Scientist: The target is [ribosomal protein uS5]-alanine N-acetyltransferase from Burkholderia.

Target sequence: MKFAPLILPNPLVTDRLLLRPADRAYAPDLLAYYVENQAHLTPWEPSRPDSFYTRHAIEMRLQSMEENIAAGRAVHLLMFDKDDDRLIGDCNFTQIVPEPFRACYLGFSIARDREGRGLMHECLETAIRYVFDELALHRVMANHRPENRRSARLLERLGFEREGYARAYLRINGAWADHVLTALINPAPV

Starting minibinder: MTKEELEGEFYRIVGKMPVPQQNASYDLAHESKDLEEAVELVLERVNPPEEQRQQLQELLQAIRES

Folding the sequences together gives this model.
């Protein structure tokens, strides 16, 4: 069975942002984002081979995102600044499983020069509303490194609650990393 | 297939896995000497979902034949 997600050509709109579903047409934008922010993102993400930072590799990654969306396994949103139409971040709802789970995981990133302006909070407030209201999910999980205090504060402001601590949750850059487990429950009765 | 095309297939296949397995695959590929070793290690250590396991096995064969 397949969810009937929002039609891909219709972005979600916020005061300052357009949240566009992942599409291979955005490969130049996404490549520039990854290249410009590689050092900023590296502490929290695995290192990638040099071949990742090429137009073709990014097109293929976007193709897999399109396939995930079409299959109802994920919602992949690219954050564009309304004023200059630059790709400045992303948010990804992944591992979407319907009844009886009706839940998913959330991951997100934002450009270094756009931090501290409330943009990711604005993005996630709208994106989470979409997956709760339009996809009828009841639970969103977001896990973060204990050291990632910016993400921890953001998730808390969005209403996520800590559910646990996962020892050696992921291997990142050659070392097993603990994660704090958090979740947000859809307040609407279902 | 060209080297670029084979590398692209790796990223397409990996991008369909759950995020923890994607991350493990990137970590292994970064430390591998080449794409063939990366695919071998992902198959051995990441335990990809069945569909992606089959796709990676096909990719490995294509790498070896190029």
């Amino acid at each position: 069975m397949k969810f009937a997600p929002l039609i891909l050509p219709n972005p979600l709109v916020t005061d300052r942002l357009l949240l566009r579903p992942a599409d291979r047409a955005y490969a130049p934008d996404l490549l520039a984002y990854y290249v410009e922010n590689q050092a900023h993102l590296t502490p929290w993400e695995p290192s990638r081979p040099d071949s990742f930072y090429t137009r073709h590799a990014i097109e293929m990654r976007l193709q897999s995102m399109e396939e995930n969306i079409a299959a109802g396994r994920a919602v992949h949103l690219l954050m564009f600044d309304k004023d200059d139409d630059r790709l400045i971040g992303d948010c990804n709802f992944t591992q979407i499983v319907p009844e009886p789970f009706r839940a998913c995981y959330l991951g997100f990133s934002i450009a270094r020069d756009r931090e501290g302006r409330g943009l990711m909070h604005e993005c996630l407030e709208t994106a989470i509303r979409y997956v709760f209201d339009e996809l009828a999910l009841h639970r969103v999980m977001a896990n973060h490194r204990p050291e990632n205090r910016r993400s921890a504060r953001l998730l808390e402001r969005l209403g996520f609650e800590r559910e646990g601590y996962a020892r050696a949750y992921l291997r990142i850059n050659g070392a097993w990393a603990d994660h704090v487990l958090t979740a947000l429950i859809n307040p609407a009765p279902v | 297939m060209t080297k670029e095309e084979l590398e692209g297939e790796f990223y397409r296949i990996v991008g369909k896995m759950p995020v923890p397995q994607q991350n493990a695959s990137y970590d292994l590929a970064h430390e591998s000497k080449d794409l063939e070793e990366a695919v071998e290690l992902v198959l051995e250590r990441v335990n990809p979902p069945e569909e992606q396991r089959q796709q990676l096995q096909e990719l490995l064969q294509a790498i070896r034949e190029s």

All structures and outcomes here are computed predictions, unverified by measurement.

Suppose the binder carries p.Tyr26Gln. Its tyrosine rests against target Pro46, Arg48 and Phe52 and hydrogen-bonds to Arg61. Does it become a poorer binder?

Colleague: Yes, a far poorer one is predicted, so the start remains the working design. The mutant cannot be placed reliably on the target. Glutamine probably gives up the ring's packing without supplying enough in return.

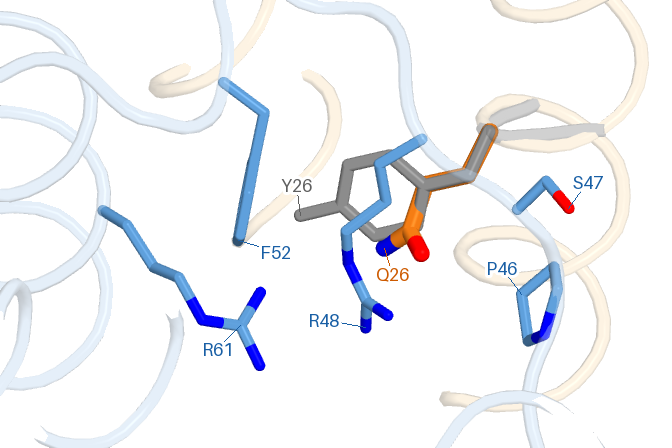
The p.Tyr26Gln mutant laid onto the earlier pose, with the old side chain gray, the new one orange, and target Pro46, Arg48, Phe52 and Arg61 blue. Only one of the repeated predictions is pictured each time, with dashes for its possible hydrogen bonds; the text counts only contacts that most of the models share.

Scientist: Binder Asn23 touches target Pro46. Compare p.Asn23Trp with the working design: which binds more tightly?

Colleague: The mutant, by a large predicted margin, and it becomes the working design. Tryptophan keeps target Pro46 and also reaches Glu45, Leu170 and Ile172. Its broad ring likely covers a mostly nonpolar patch that asparagine cannot span.

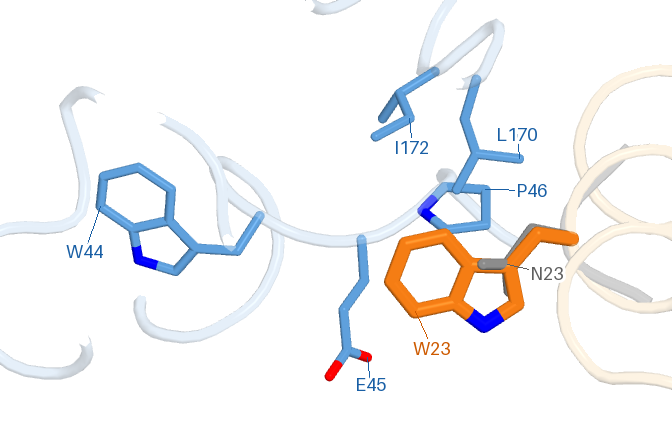
The p.Asn23Trp swap beside target Glu45, Pro46, Leu170 and Ile172.

Scientist: Binder Lys16 lies against target Ser64 and Glu67, forming a salt bridge with the latter. Say whether p.Lys16Ser raises binding.

Colleague: It doesn't; predicted binding is flat, and lysine stays. Serine only grazes target Ser64, Asn68 and Arg73, suggesting that the salt bridge brings little net benefit.

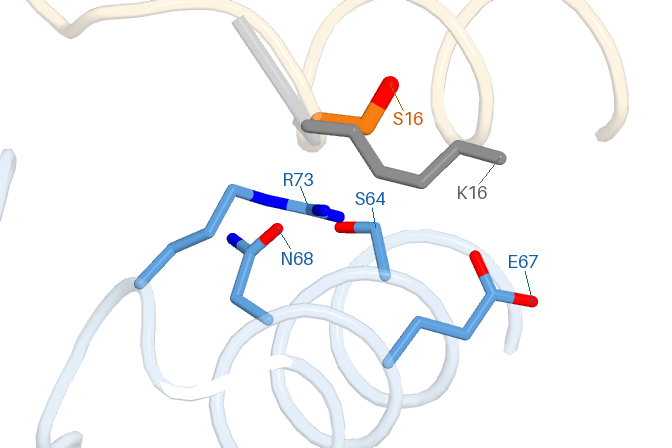
The p.Lys16Ser swap with target Ser64, Glu67, Asn68 and Arg73.

Scientist: Binder Tyr11 contacts target Ser51, Phe52 and Ala57, hydrogen-bonding to Ser51 and the Phe52 backbone. Is the target bound less tightly after p.Tyr11Val?

Colleague: No, about equally tightly in the model, and the swap is not kept. Valine meets target Phe52, Met60 and Arg61. Binder Glu7 and Phe10 now touch target Phe52, and that glutamate hydrogen-bonds to target Ser51. These adjustments may offset the lost tyrosine contacts.

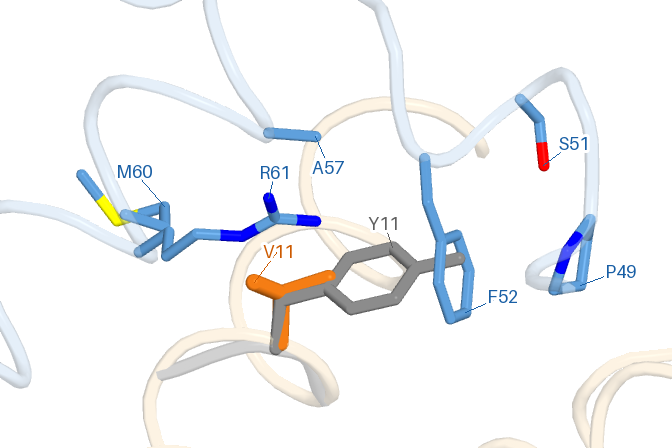
The p.Tyr11Val swap among target Ser51, Phe52, Ala57, Met60 and Arg61.

Scientist: Binder Glu7 leans on target Ser51. Does p.Glu7His do anything to binding at all?

Colleague: Not really, it's predicted to be neutral, so glutamate remains. Histidine touches the same serine, a contact that apparently needs no negative charge.

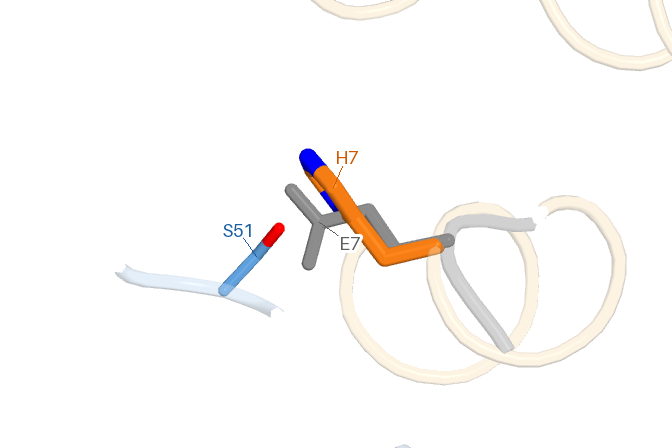
The p.Glu7His swap next to target Ser51.

Scientist: Suppose p.Lys16Leu replaces the lysine that touches target Ser64 and pairs with Glu67. Is this a poorer binder?

Colleague: No, a better one is predicted, and leucine joins the working design. It lies against both target residues without the salt bridge, while binder Arg12 gains a backbone hydrogen bond to target Ser64. Since serine brings no gain, the benefit probably comes from nonpolar bulk rather than simply removing the charge.

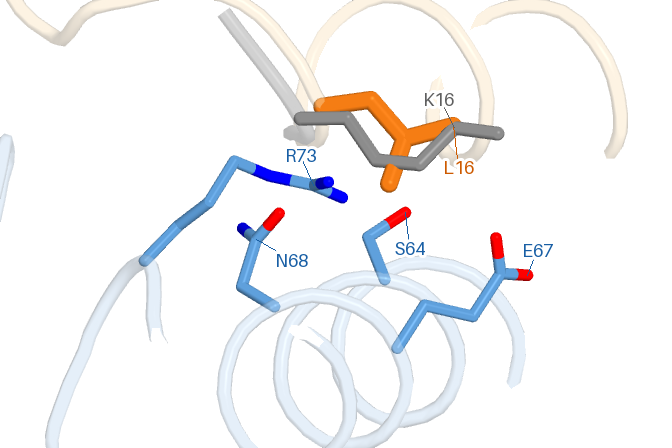
The p.Lys16Leu swap beside target Ser64 and Glu67.

Scientist: Binder Asp27 hydrogen-bonds to the backbone of target Asn173. Which binds more tightly, p.Asp27Glu or the working design?

Colleague: Neither; they look equivalent in the prediction, and aspartate stays. Glutamate rests against target Asn173 and bonds to its backbone and that of Gly174. The cost of ordering a longer side chain may cancel the added contact.

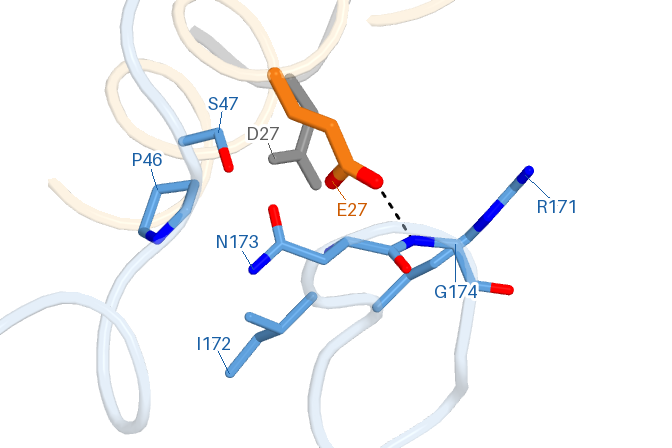
The p.Asp27Glu swap near target Asn173 and Gly174.

Scientist: Binder Pro20 sits against target Leu170. Say whether p.Pro20Glu raises binding.

Colleague: It doesn't; computed binding is level, so proline remains. Glutamate keeps that contact and hydrogen-bonds to target Gln95, while binder Arg12 loses touch with target Gln63. The new bond may do little more than replace bonds to water.

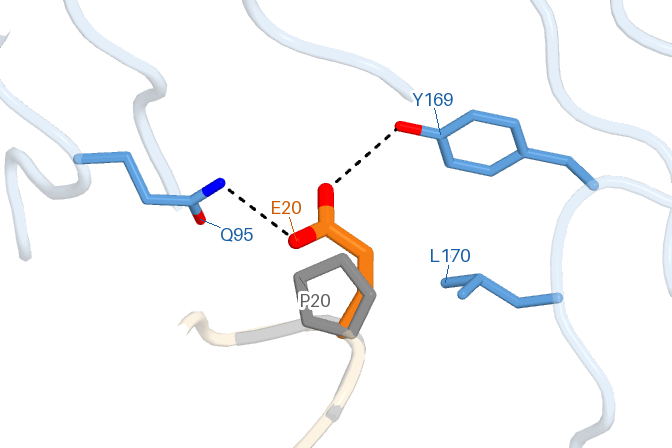
The p.Pro20Glu swap with target Gln95, Tyr169 and Leu170.

Scientist: Binder Arg12 touches target Met60 and Gln63, with a backbone hydrogen bond to Ser64 and a salt bridge to Glu67. Is the target held less tightly after p.Arg12Phe?

Colleague: No, about as tightly, by prediction, and arginine stays. Phenylalanine lies along target Met60, Gln63 and Ser64, so ring packing plausibly compensates for the lost polar interactions.

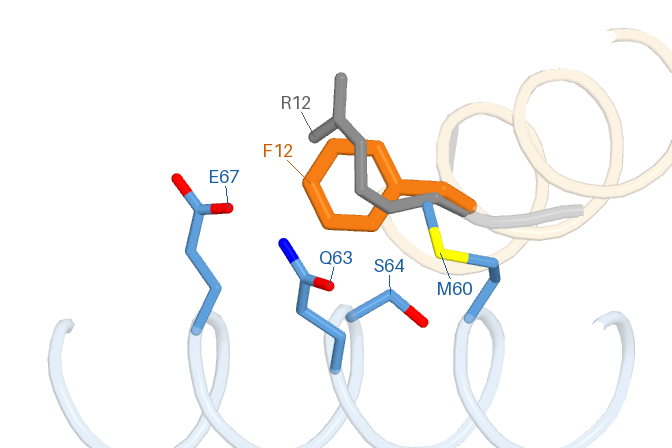
The p.Arg12Phe swap beside target Met60, Gln63, Ser64 and Glu67.

Scientist: Take p.Glu4Thr + p.Glu9Ser + p.Arg12Val + p.Pro20Tyr. Binder Glu4 touches target His56, binder Glu9 grazes target Met60, and binder Arg12 and Pro20 have the contacts just described. Does the combination affect binding?

Colleague: Yes, it greatly weakens predicted binding and is dropped. No dependable bound arrangement emerges, so contacts cannot explain the loss, and no single swap can be blamed.

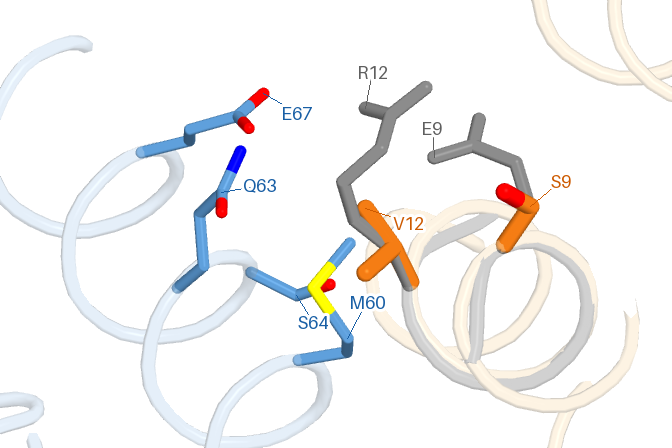
The p.Arg12Val + p.Glu9Ser swaps laid onto the earlier pose, with target Met60, Gln63, Ser64 and Glu67.

Scientist: Suppose we have p.Glu4Asp + p.Gly8Asp + p.Asp27Pro + p.His30Ser. In that order, the old residues touch target His56, skim His56 and Met60, bond to the Asn173 backbone, and rest on Ser47 and Arg48. Is the mutant a poorer binder?

Colleague: Yes, far poorer in the model, and it is set aside. Binder Asp4 has no stable contact, and binder Pro27 touches target Pro46 but loses the Asn173 bond. Binder Arg12, Trp23 and Tyr26 each lose some packing. New hydrogen bonds, from binder Asp8 to target His56 and binder Ser30 to the target Arg48 backbone, apparently cannot compensate. Proline may strain the binder's second helix, but its effect is not isolated.

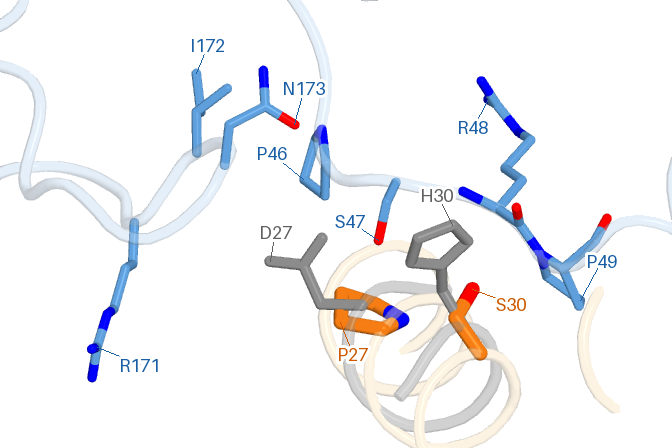
The p.Asp27Pro + p.His30Ser swaps near target Pro46, Ser47, Arg48 and Asn173.

Scientist: Compare p.Arg12Lys + p.Gly15Glu + p.Trp23Tyr + p.Ser25Ala with the working design. The arginine lies along the target helix from Met60 to Glu67, the glycine's backbone bonds to target Asn68, the tryptophan covers target Glu45, Pro46, Leu170 and Ile172, and the serine has no lasting contact. Which binds more tightly?

Colleague: Neither stands out in the prediction, so the working design is unchanged. Binder Glu15 forms a salt bridge with target Arg61, as binder Asp27 and Glu31 do with target Arg171. However, the lysine loses target Gln63 and Glu67, the tyrosine loses target Glu45, and the alanine adds no contact. Gains and losses may balance.

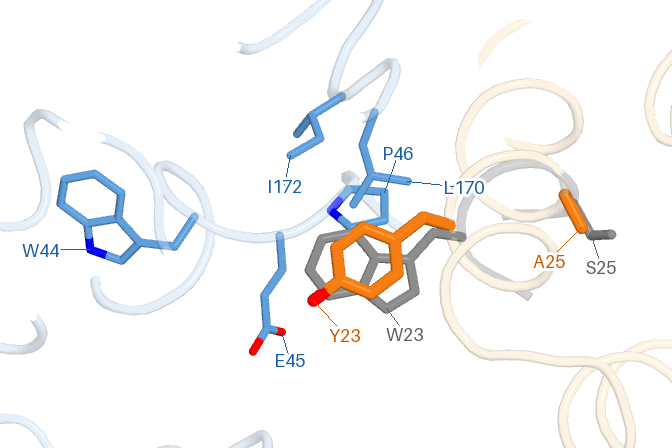
The p.Trp23Tyr + p.Ser25Ala swaps with target Glu45, Pro46, Leu170 and Ile172.

Scientist: Binder Gly8 only brushes target His56 and Met60. Say whether p.Gly8Ala raises binding.

Colleague: It doesn't; it lowers predicted binding, and glycine stays. Alanine makes fuller contact with both residues, so contacts alone don't explain this. Perhaps the helices approach too closely to accept a methyl group comfortably.

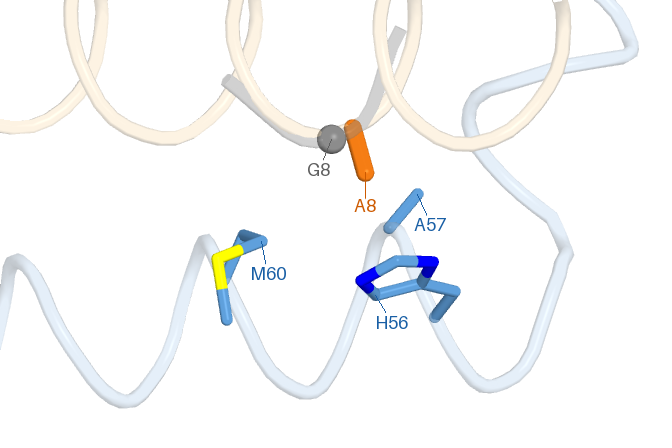
The p.Gly8Ala swap beside target His56, Ala57 and Met60.

Scientist: Is the target bound less tightly after p.Asp27Leu, which replaces the aspartate bonded to the target Asn173 backbone?

Colleague: Yes, much less tightly in the model, so the swap is rejected. Leucine merely skims target Ser47, and among other shifts, binder Arg12 loses its salt bridge to target Glu67. Since glutamate is tolerated, this position likely needs a side chain that can hydrogen-bond to the target loop.

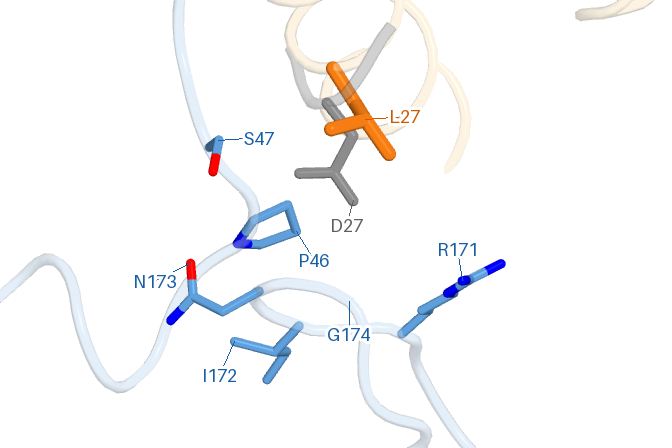
The p.Asp27Leu swap near target Ser47, Asn173 and Gly174.

Scientist: Consider p.Arg12Tyr + p.Pro20Glu + p.Tyr26Asp + p.Asp27Glu. On the target, the old arginine meets Met60, Gln63, Ser64 and Glu67; the proline, Leu170; the tyrosine, Pro46, Arg48 and Phe52; and the aspartate, the Asn173 backbone. Does this do anything to binding?

Colleague: Yes, it strengthens predicted binding, and all four swaps enter the working design. Binder Tyr12 lies along the same target residues as arginine and hydrogen-bonds to target Glu67. Binder Glu20 keeps target Leu170, and binder Glu27 bonds to the target backbone at Asn173 and Gly174. Binder Asp26 forms salt bridges with target Arg48 and Arg61, which neutral glutamine cannot do, and that may explain why losing the ring is acceptable here. Each glutamate swap is neutral alone, but the gain cannot be assigned to either remaining swap and may depend on the combination.

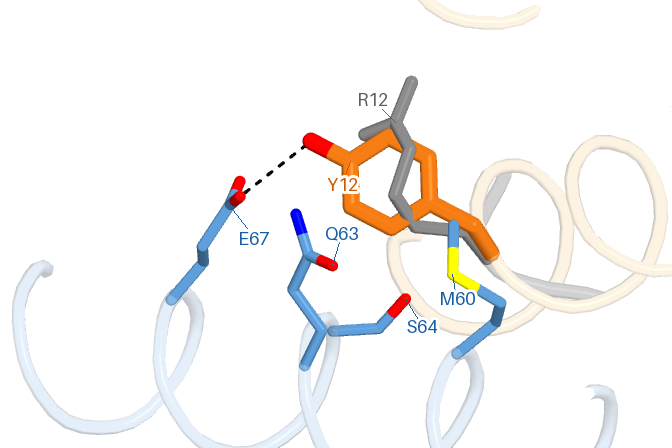
The p.Arg12Tyr swap beside target Met60, Gln63, Ser64 and Glu67.

Scientist: Binder Trp23 now touches target Glu45, Pro46 and Ile172. Suppose p.Trp23Val is present. Does that make a poorer binder?

Colleague: No, it's predicted to be about as good, and tryptophan stays. Valine contacts target Pro46 and Leu170. Binder Glu20 gains a hydrogen bond to target Tyr169, and binder Asp26 and Glu27 settle against target Pro46. These neighbours may compensate for the smaller side chain.

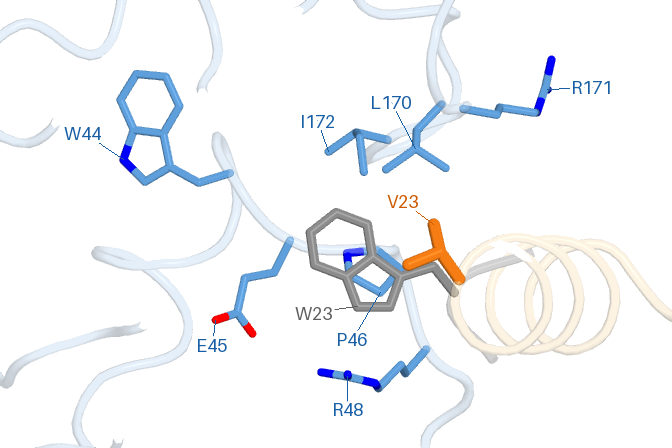
The p.Trp23Val swap among target Glu45, Pro46, Leu170 and Ile172.

Scientist: Which design is best overall?

Colleague: The one carrying p.Arg12Tyr + p.Lys16Leu + p.Pro20Glu + p.Asn23Trp + p.Tyr26Asp + p.Asp27Glu. It is predicted to bind far better than the start, with a confidently modelled interface.

Final sequence: MTKEELEGEFYYIVGLMPVEQQWASDELAHESKDLEEAVELVLERVNPPEEQRQQLQELLQAIRES

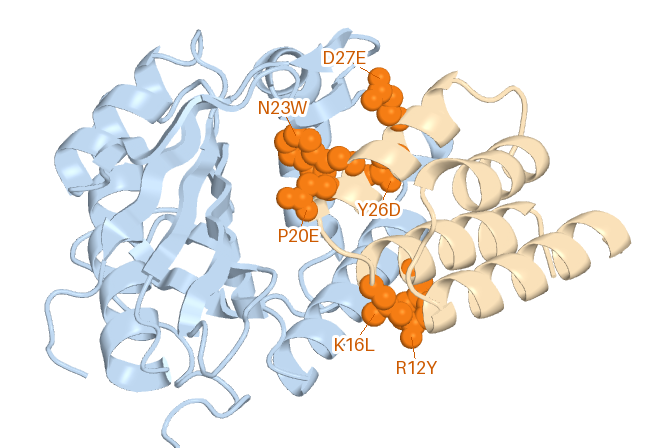
The whole final complex, with the target pale blue, the binder pale orange, and side chains that differ from the start as orange spheres.

Scientist: What does this target want from a binder?

Colleague: On the binder's second helix, the predictions favor a hydrophobic side chain at position 23, facing the target patch around Pro46, Leu170 and Ile172. Tryptophan gives a large gain over asparagine, though tyrosine and valine hold up alongside other swaps. Position 26 suits either tyrosine for packing or, in the combination tried, aspartate pairing with target Arg48 and Arg61. Position 27 favors aspartate or glutamate, bonding to the target backbone at Asn173.

On the first helix, the predictions favor glycine at 8, leucine at 16, and a long or aromatic side chain at 12 against target Met60. Positions 7, 11 and 20 tolerate the single swaps tried.

They argue against glutamine at 26, leucine at 27 and alanine at 8, and less certainly against proline at 27. Extra contacts alone do not ensure tighter predicted binding.